# Designing a minibinder for a UpxY antiterminator

The target is a UpxY family transcription antiterminator from Bacteroidales.

Target sequence: MKEIKKKNWYVFYTSPRAEKKVNEYLLSLGYESFLPLKSEFKIWRNRQRKLIKSPLFPSYIFVLATRNDIFDINRIYGICYCVTCAGVPAVISGNDIMSLKIMQEMDVEILRNNEFSSGDKIRIIDGPLCGYEGILIEIKGKKKFGVSISCVNLTAVVDLNTSKMEKCDISNNFREVIIFK

Starting binder: QSKAFKRSAKFFYRIFKKYFPDFERKLGFKEEDFLDAEAFERHAKKAEEMPGFSEELEFFLKLWLNQLRNQ

This is the structural model for those sequences.
């Protein structure tokens, strides 16, 4: 196998409401794709409550692919473009992808990056997200854990309730333990 | 092992089964393996040699093994 076949997680913008259909088609072609969903209760036609799964990041989908695959994926109906950062295709780490897979099973919400002040970079030290790195976010006096998709200015956040965390900074010599209350 | 740790193990096993079903099935990974650090590590090492081993699977396995070792 050639070295140029390295796979990375790329981000694609889809037509509105095409996310699930594009995801299914990508899977049928043999790509590993990930469409994060959040669960919502909606009032259905006959006043029944129904659990609906909606895209966590509207119009965005993640695809594990080679650099060369981007051209072919961009030609798929419903795909608008590959997201770039500074003219280079945005790459999302496998750690961030796994974080999103776990977070979507929790009570997750999406914030735009201008809706909060960025806090310290932290590492979770217990609970279901133990070992994850992200940002500490304060909203209405409550502390939350966030994972940012910097290429799209969106951040997924969850409450960690009683989870413990430690502060990560550029200086690897100093760390604090922070406990959510 | 505490009740809180057992709940975390069950949660992590559910996530593993949902996103890595081929690895769960082919390796014979079971829920009780998420409570046994040596069994879990043996399975994780075998997973590294399988086709389709990914960065997110590696992160997941290291994450849970670290919690097992620290309990």
């Amino acid at each position: 196998m050639k070295e140029i076949k390295k796979k990375n997680w790329y981000v694609f913008y889809t037509s509105p409401r095409a996310e699930k259909k594009v995801n299914e088609y990508l899977l049928s072609l043999g790509y590993e794709s990930f469409l994060p969903l959040k669960s919502e209760f909606k009032i259905w036609r006959n006043r029944q409550r129904k659990l609906i799964k909606s895209p966590l990041f509207p119009s965005y989908i993640f695809v594990l692919a080679t650099r060369n695959d981007i051209f072919d994926i961009n030609r798929i109906y419903g795909i608008c473009y590959c997201v770039t950062c500074a003219g280079v295709p945005a790459v999302i780490s496998g750690n961030d992808i796994m974080s999103l897979k776990i977070m979507q099973e929790m009570d997750v919400e999406i914030l735009r990056n201008n809706e909060f002040s960025s806090g310290d970079k932290i590492r979770i030290i217990d609970g279901p997200l133990c070992g994850y790195e992200g940002i500490l976010i304060e909203i209405k006096g409550k502390k939350k854990f966030g994972v940012s998709i910097s290429c799209v200015n969106l951040t997924a956040v969850v409450d960690l309730n009683t989870s413990k965390m430690e502060k990560c900074d550029i200086s690897n010599n100093f760390r604090e333990v922070i406990i959510f209350k | 092992q505490s009740k809180a740790f057992k709940r975390s193990a069950k949660f992590f096993y559910r996530i593993f089964k949902k996103y890595f079903p081929d690895f769960e099935r082919k390796l014979g990974f079971k829920e009780e393996d998420f409570l046994d650090a040596e069994a879990f590590e043996r399975h994780a090492k075998k997973a590294e040699e399988m086709p389709g081993f990914s960065e997110e699977l590696e992160f997941f396995l290291k994450l849970w093994l670290n919690q097992l070792r620290n309990q």

Every structure here is modelled, so read each effect on binding as a prediction rather than a measurement.

## Phe11Asn

Phe11, in the binder's first helix, rests against target Ile102, Glu105 and Pro128. What is the net effect of Phe11Asn on binding?

Prediction: a net gain. Asn11 touches target Met106 instead, and binder Tyr19 gains a hydrogen bond to target Glu105, which may offset the lost ring. This mutant becomes the baseline.

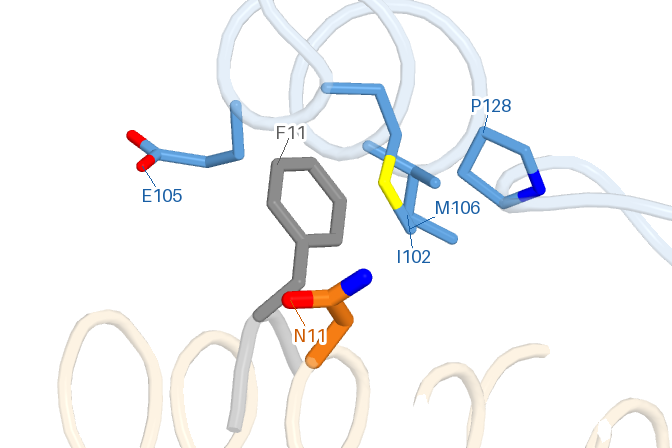
Phe11Asn beside target Ile102, Glu105, Met106 and Pro128, with the old side chain gray, the new one orange and target residues blue. Each close-up shows one of several predicted models, with close polar atoms joined by dashes; the description keeps to bonds found in a majority of the models.

## Ser8Leu/Asn11Phe/Leu63Met

Binder Ser8 grazes target Gly127 and Pro128, Asn11 meets Met106, and Leu63, in the fifth helix, contacts Gly131 and Tyr132. How does Ser8Leu/Asn11Phe/Leu63Met alter recognition of the target?

Prediction: recognition improves. The binder shifts, Leu8 settles against Gly127 and Pro128, Phe11 regains its original partners, and Met63 meets Cys130 and Gly131. Better nonpolar coverage may help, though no substitution can be credited alone. All three enter the baseline.

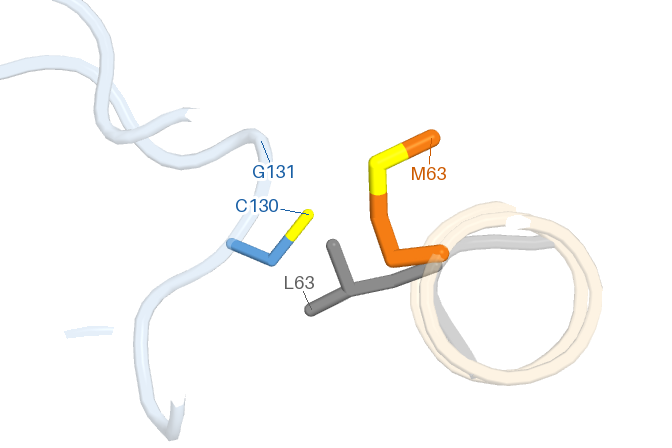
Leu63Met near target Cys130 and Gly131, with the old binder overlaid on the new pose.

## Leu8Phe

Binder Leu8 lies against target Gly127 and Pro128. What does Leu8Phe do to the strength of the complex?

Prediction: it weakens it greatly. Phe8 keeps both partners, but binder Met63 loses target Cys130, and binder Gln67 loses a hydrogen bond to the target's Gly127 backbone. This particular ring may disturb the neighbouring fit.

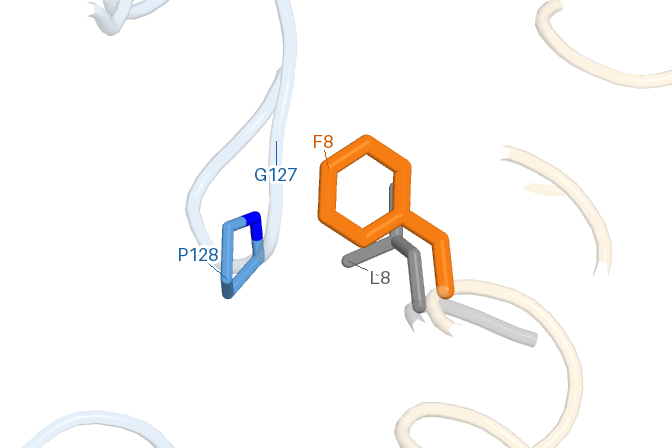
Leu8Phe beside target Gly127 and Pro128.

## Tyr19Asn/Phe59Ser/Met63Phe

Binder Tyr19 leans on target Lys101 and hydrogen-bonds to Gln104. Binder Phe59 covers target Gly131 and Tyr132, while Met63 touches Cys130 and Gly131. Does Tyr19Asn/Phe59Ser/Met63Phe damage binding?

Prediction: it does, severely. No reliable bound arrangement emerges. Removing aromatic packing from both contacting helices is a plausible cause, but the substitutions' effects cannot be separated.

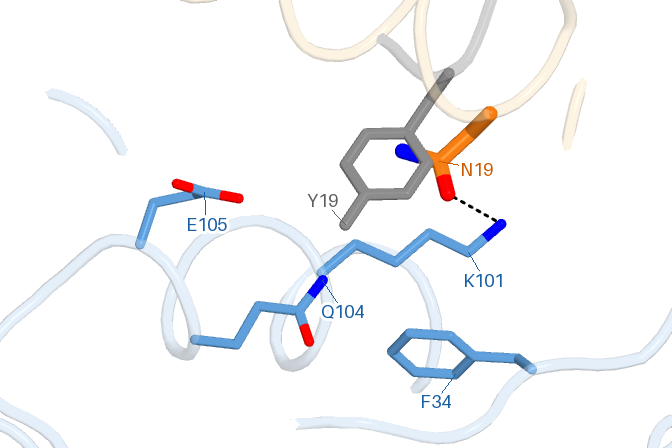
Tyr19Asn with target Phe34, Lys101, Gln104 and Glu105.

## Phe12Leu

Phe12, in the binder's first helix, contacts target Pro128. Is binding better after Phe12Leu, or not?

Prediction: better, yes. Leu12 retains the proline contact, and binder Phe59 picks up target Asn95. A smaller nonpolar side chain may let the surfaces settle together. This mutant is the new baseline.

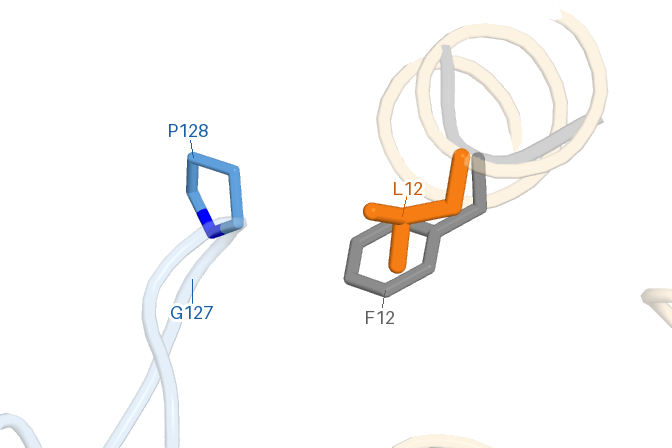
Phe12Leu next to target Gly127 and Pro128.

## Phe11Val

Binder Phe11 spans target Ile102, Glu105 and Pro128. Does Phe11Val strengthen binding?

Prediction: no, binding gets much weaker. Val11 makes no lasting contact, the binder moves, and its Met63 leaves target Gly131. Valine probably lacks reach and suits helices poorly. Size alone cannot explain this, since asparagine helps in the starting design, where it finds another partner.

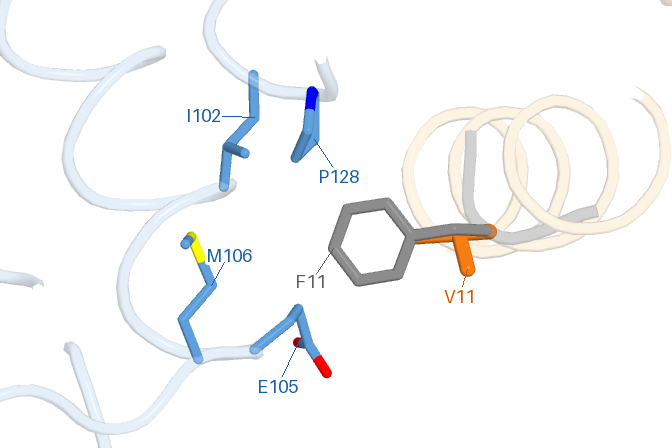
Phe11Val with target Ile102, Glu105, Met106 and Pro128.

## Tyr19His

Binder Tyr19 pairs packing against target Lys101 with a hydrogen bond to Gln104. What is the net effect of Tyr19His?

Prediction: a net loss in binding. His19 preserves both interactions. Elsewhere, binder Phe59 loses target Asn95 while binder Glu56 gains target Met98. These contacts offer no clear explanation, though the smaller ring may cover the lysine less well.

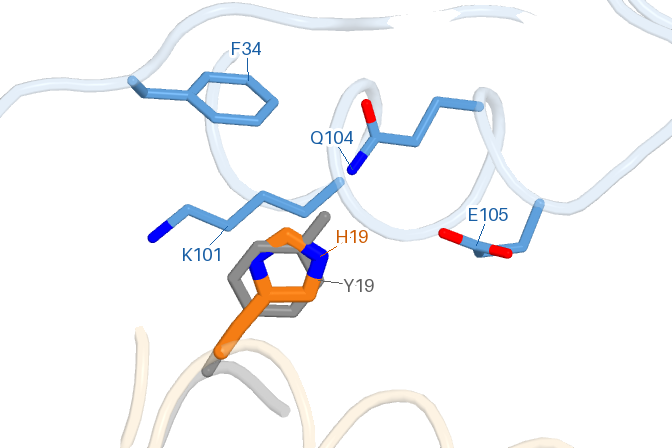
Tyr19His among target Phe34, Lys101, Gln104 and Glu105.

## Met63Gln

Binder Met63 sits against target Cys130 and Gly131. How does Met63Gln alter recognition?

Prediction: recognition is essentially unchanged. Gln63 keeps the same partners, suggesting that length and flexibility matter more here than polarity. The baseline retains methionine.

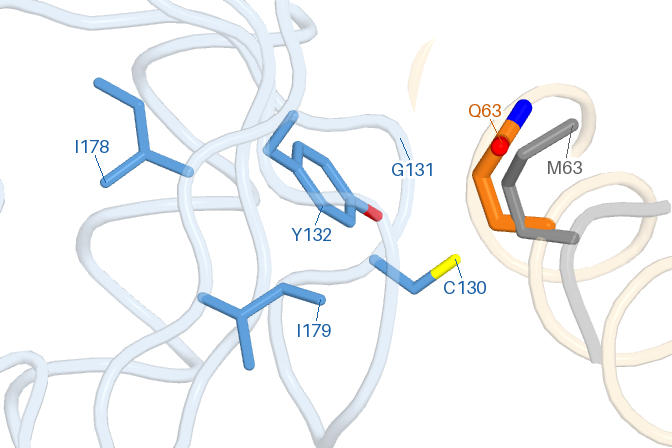
Met63Gln with target Cys130, Gly131, Tyr132, Ile178 and Ile179.

## Ile15Asp

Ile15, in the binder's first helix, presses against target Ile102 and Glu105. What does Ile15Asp do to the complex?

Prediction: it weakens it sharply, leaving no dependable placement for the binder. Aspartate would remove hydrophobic packing and put a negative charge beside the target's glutamate, both likely penalties.

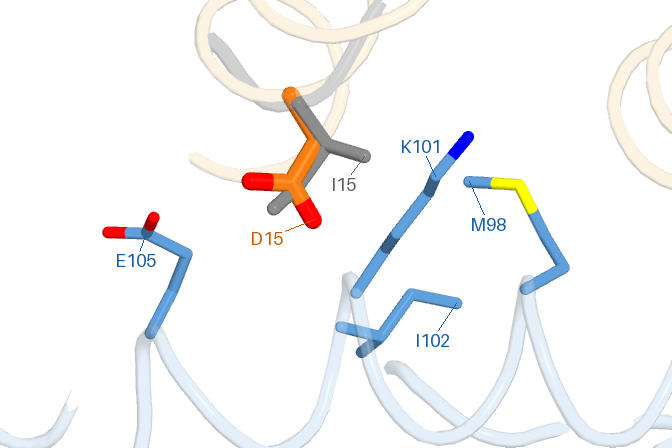
Ile15Asp overlaid on the earlier design's pose, near target Met98, Lys101, Ile102 and Glu105.

## Leu8Lys/Glu56Gln/Gln67Phe

Binder Leu8 contacts target Gly127 and Pro128. On the binder's fifth helix, Glu56 touches target Gly94 and Gln67 touches Cys130. Does Leu8Lys/Glu56Gln/Gln67Phe damage binding?

Prediction: it does, and badly. The model finds no convincing complex. Charge and bulk change at several sites together, so this mutant alone cannot identify the cause.

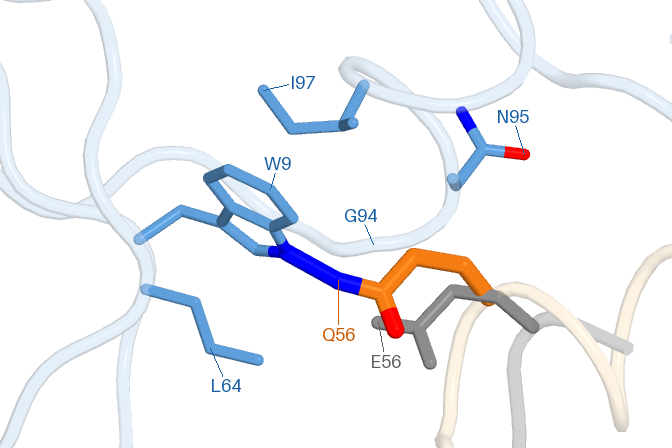
Glu56Gln with target Trp9, Leu64, Gly94, Asn95 and Ile97.

## Lys62Arg

Lys62, in the binder's fifth helix, has no consistent partner on the target. Is binding better after Lys62Arg?

Prediction: not better, about the same. Arg62 also stays unengaged, so exchanging these positive side chains probably matters little. The baseline stands.

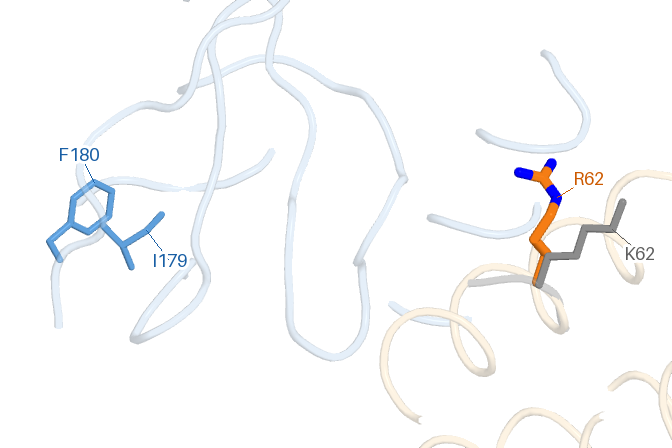
Lys62Arg with target Ile179 and Phe180.

## Leu8Lys

Binder Leu8 covers the target loop at Gly127 and Pro128. Does Leu8Lys by itself strengthen binding?

Prediction: no, binding gets weaker. Lys8 keeps those contacts and forms a salt bridge with target Asp126, but binder Glu56 now approaches target Trp9 and the similarly charged Glu32. An exposed ion pair may not make up for losing leucine's nonpolar surface.

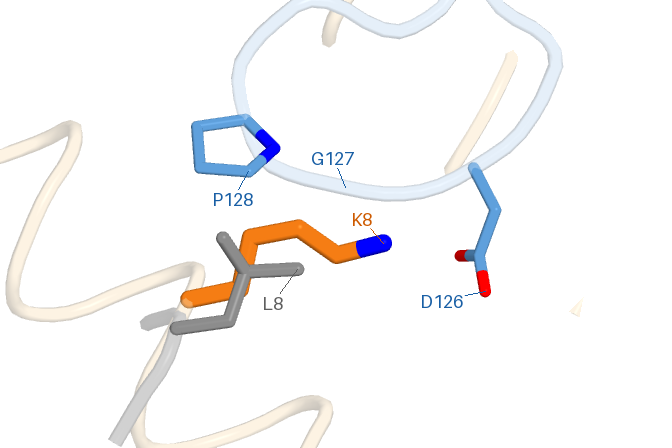
Leu8Lys beside target Asp126, Gly127 and Pro128.

## Leu8Trp

Binder Leu8 still faces target Gly127 and Pro128. What is the net effect of Leu8Trp on binding?

Prediction: no appreciable effect. Trp8 keeps both partners and extends to target Asp126. Bulk alone therefore cannot account for phenylalanine's poor showing, and the two rings' local contacts do not explain the difference. Leucine stays.

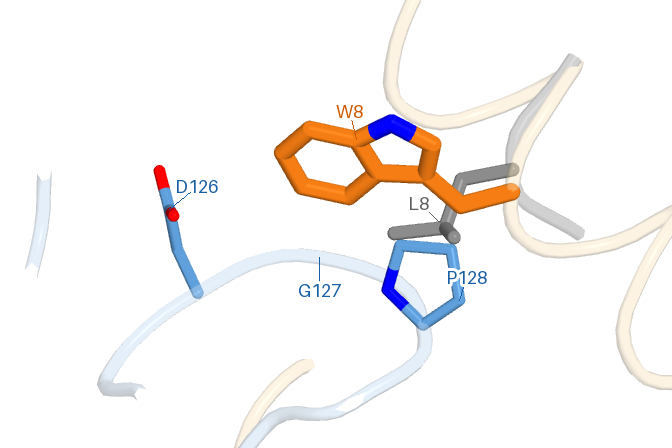
Leu8Trp alongside target Asp126, Gly127 and Pro128.

## Gln67Tyr

Gln67, near the binder's C-terminus, touches target Cys130. How does Gln67Tyr alter recognition?

Prediction: recognition worsens. Tyr67 adds target Asp126, but binder Met63 loses Cys130, perhaps displaced by the ring. Binder Glu56 gains a salt bridge to target Lys101 while nearing the target's negative Glu32.

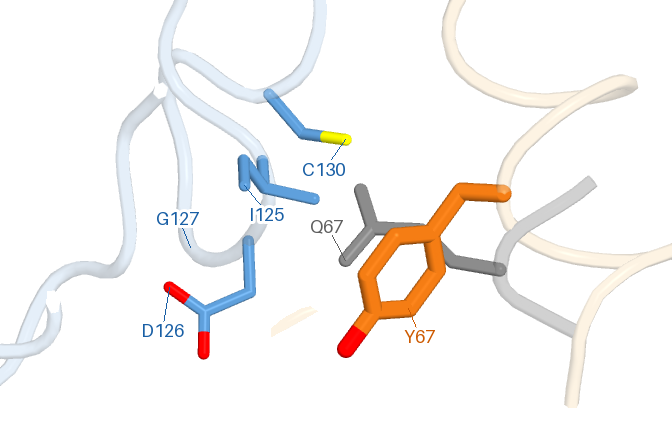
Gln67Tyr with target Ile125, Asp126, Gly127 and Cys130.

## Leu8Ser/Phe11Arg/Gln67Leu

Binder Leu8 meets target Gly127 and Pro128, Phe11 meets Ile102, Glu105 and Pro128, and Gln67 meets Cys130. What does Leu8Ser/Phe11Arg/Gln67Leu do to the complex?

Prediction: it weakens it drastically, and no trustworthy binding position remains. Stripping nonpolar cover from around Pro128 may be responsible, although no single substitution is isolated.

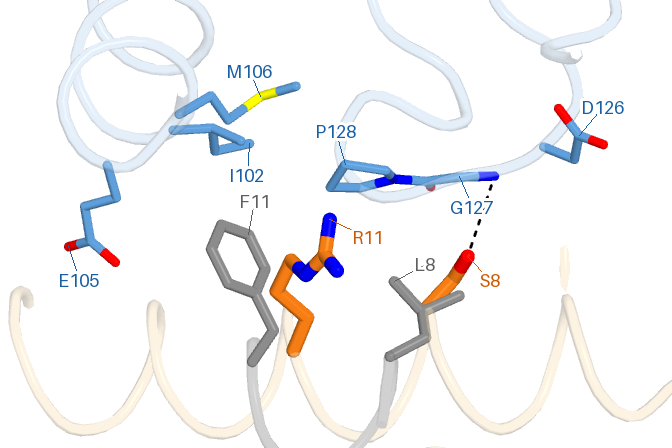
Phe11Arg and Leu8Ser with target Ile102, Glu105, Met106, Asp126, Gly127 and Pro128.

## What this target wants

The best design carries Ser8Leu/Phe12Leu/Leu63Met and is predicted to bind far better than the starting binder.

Final binder: QSKAFKRLAKFLYRIFKKYFPDFERKLGFKEEDFLDAEAFERHAKKAEEMPGFSEELEFFLKMWLNQLRNQ

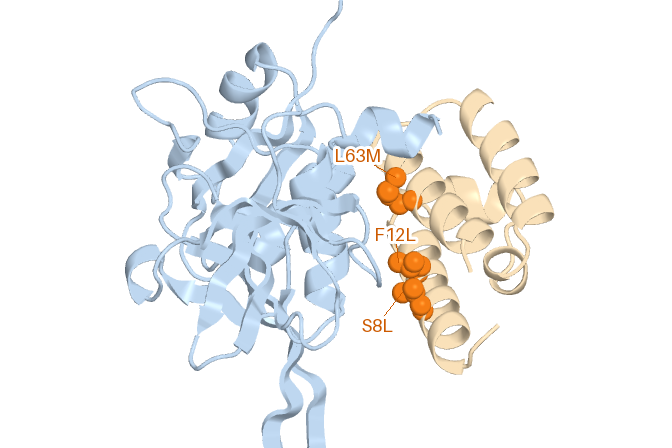
The final complex, with the target pale blue, the binder pale orange and side chains that differ from the start as orange spheres.

The predictions favor nonpolar cover over the target's Gly127–Pro128 loop and helical Ile102, supplied by binder Leu8, Phe11, Leu12 and Ile15. Tryptophan also serves at position 8. Beside target Lys101 and Gln104, they prefer tyrosine to histidine at binder position 19. Near target Cys130, they favor flexible side chains: methionine or glutamine at binder position 63, and glutamine at 67.

Binder Phe20 and Phe60 cover target Met98, Phe59 lies against Asn95, Gly131 and Tyr132, and Lys18 pairs with Glu105, though none is tested alone.

In this binder, the predictions argue against aspartate at 15, valine at 11, phenylalanine or lysine at 8, and tyrosine at 67. An added salt bridge or contact does not by itself improve predicted binding.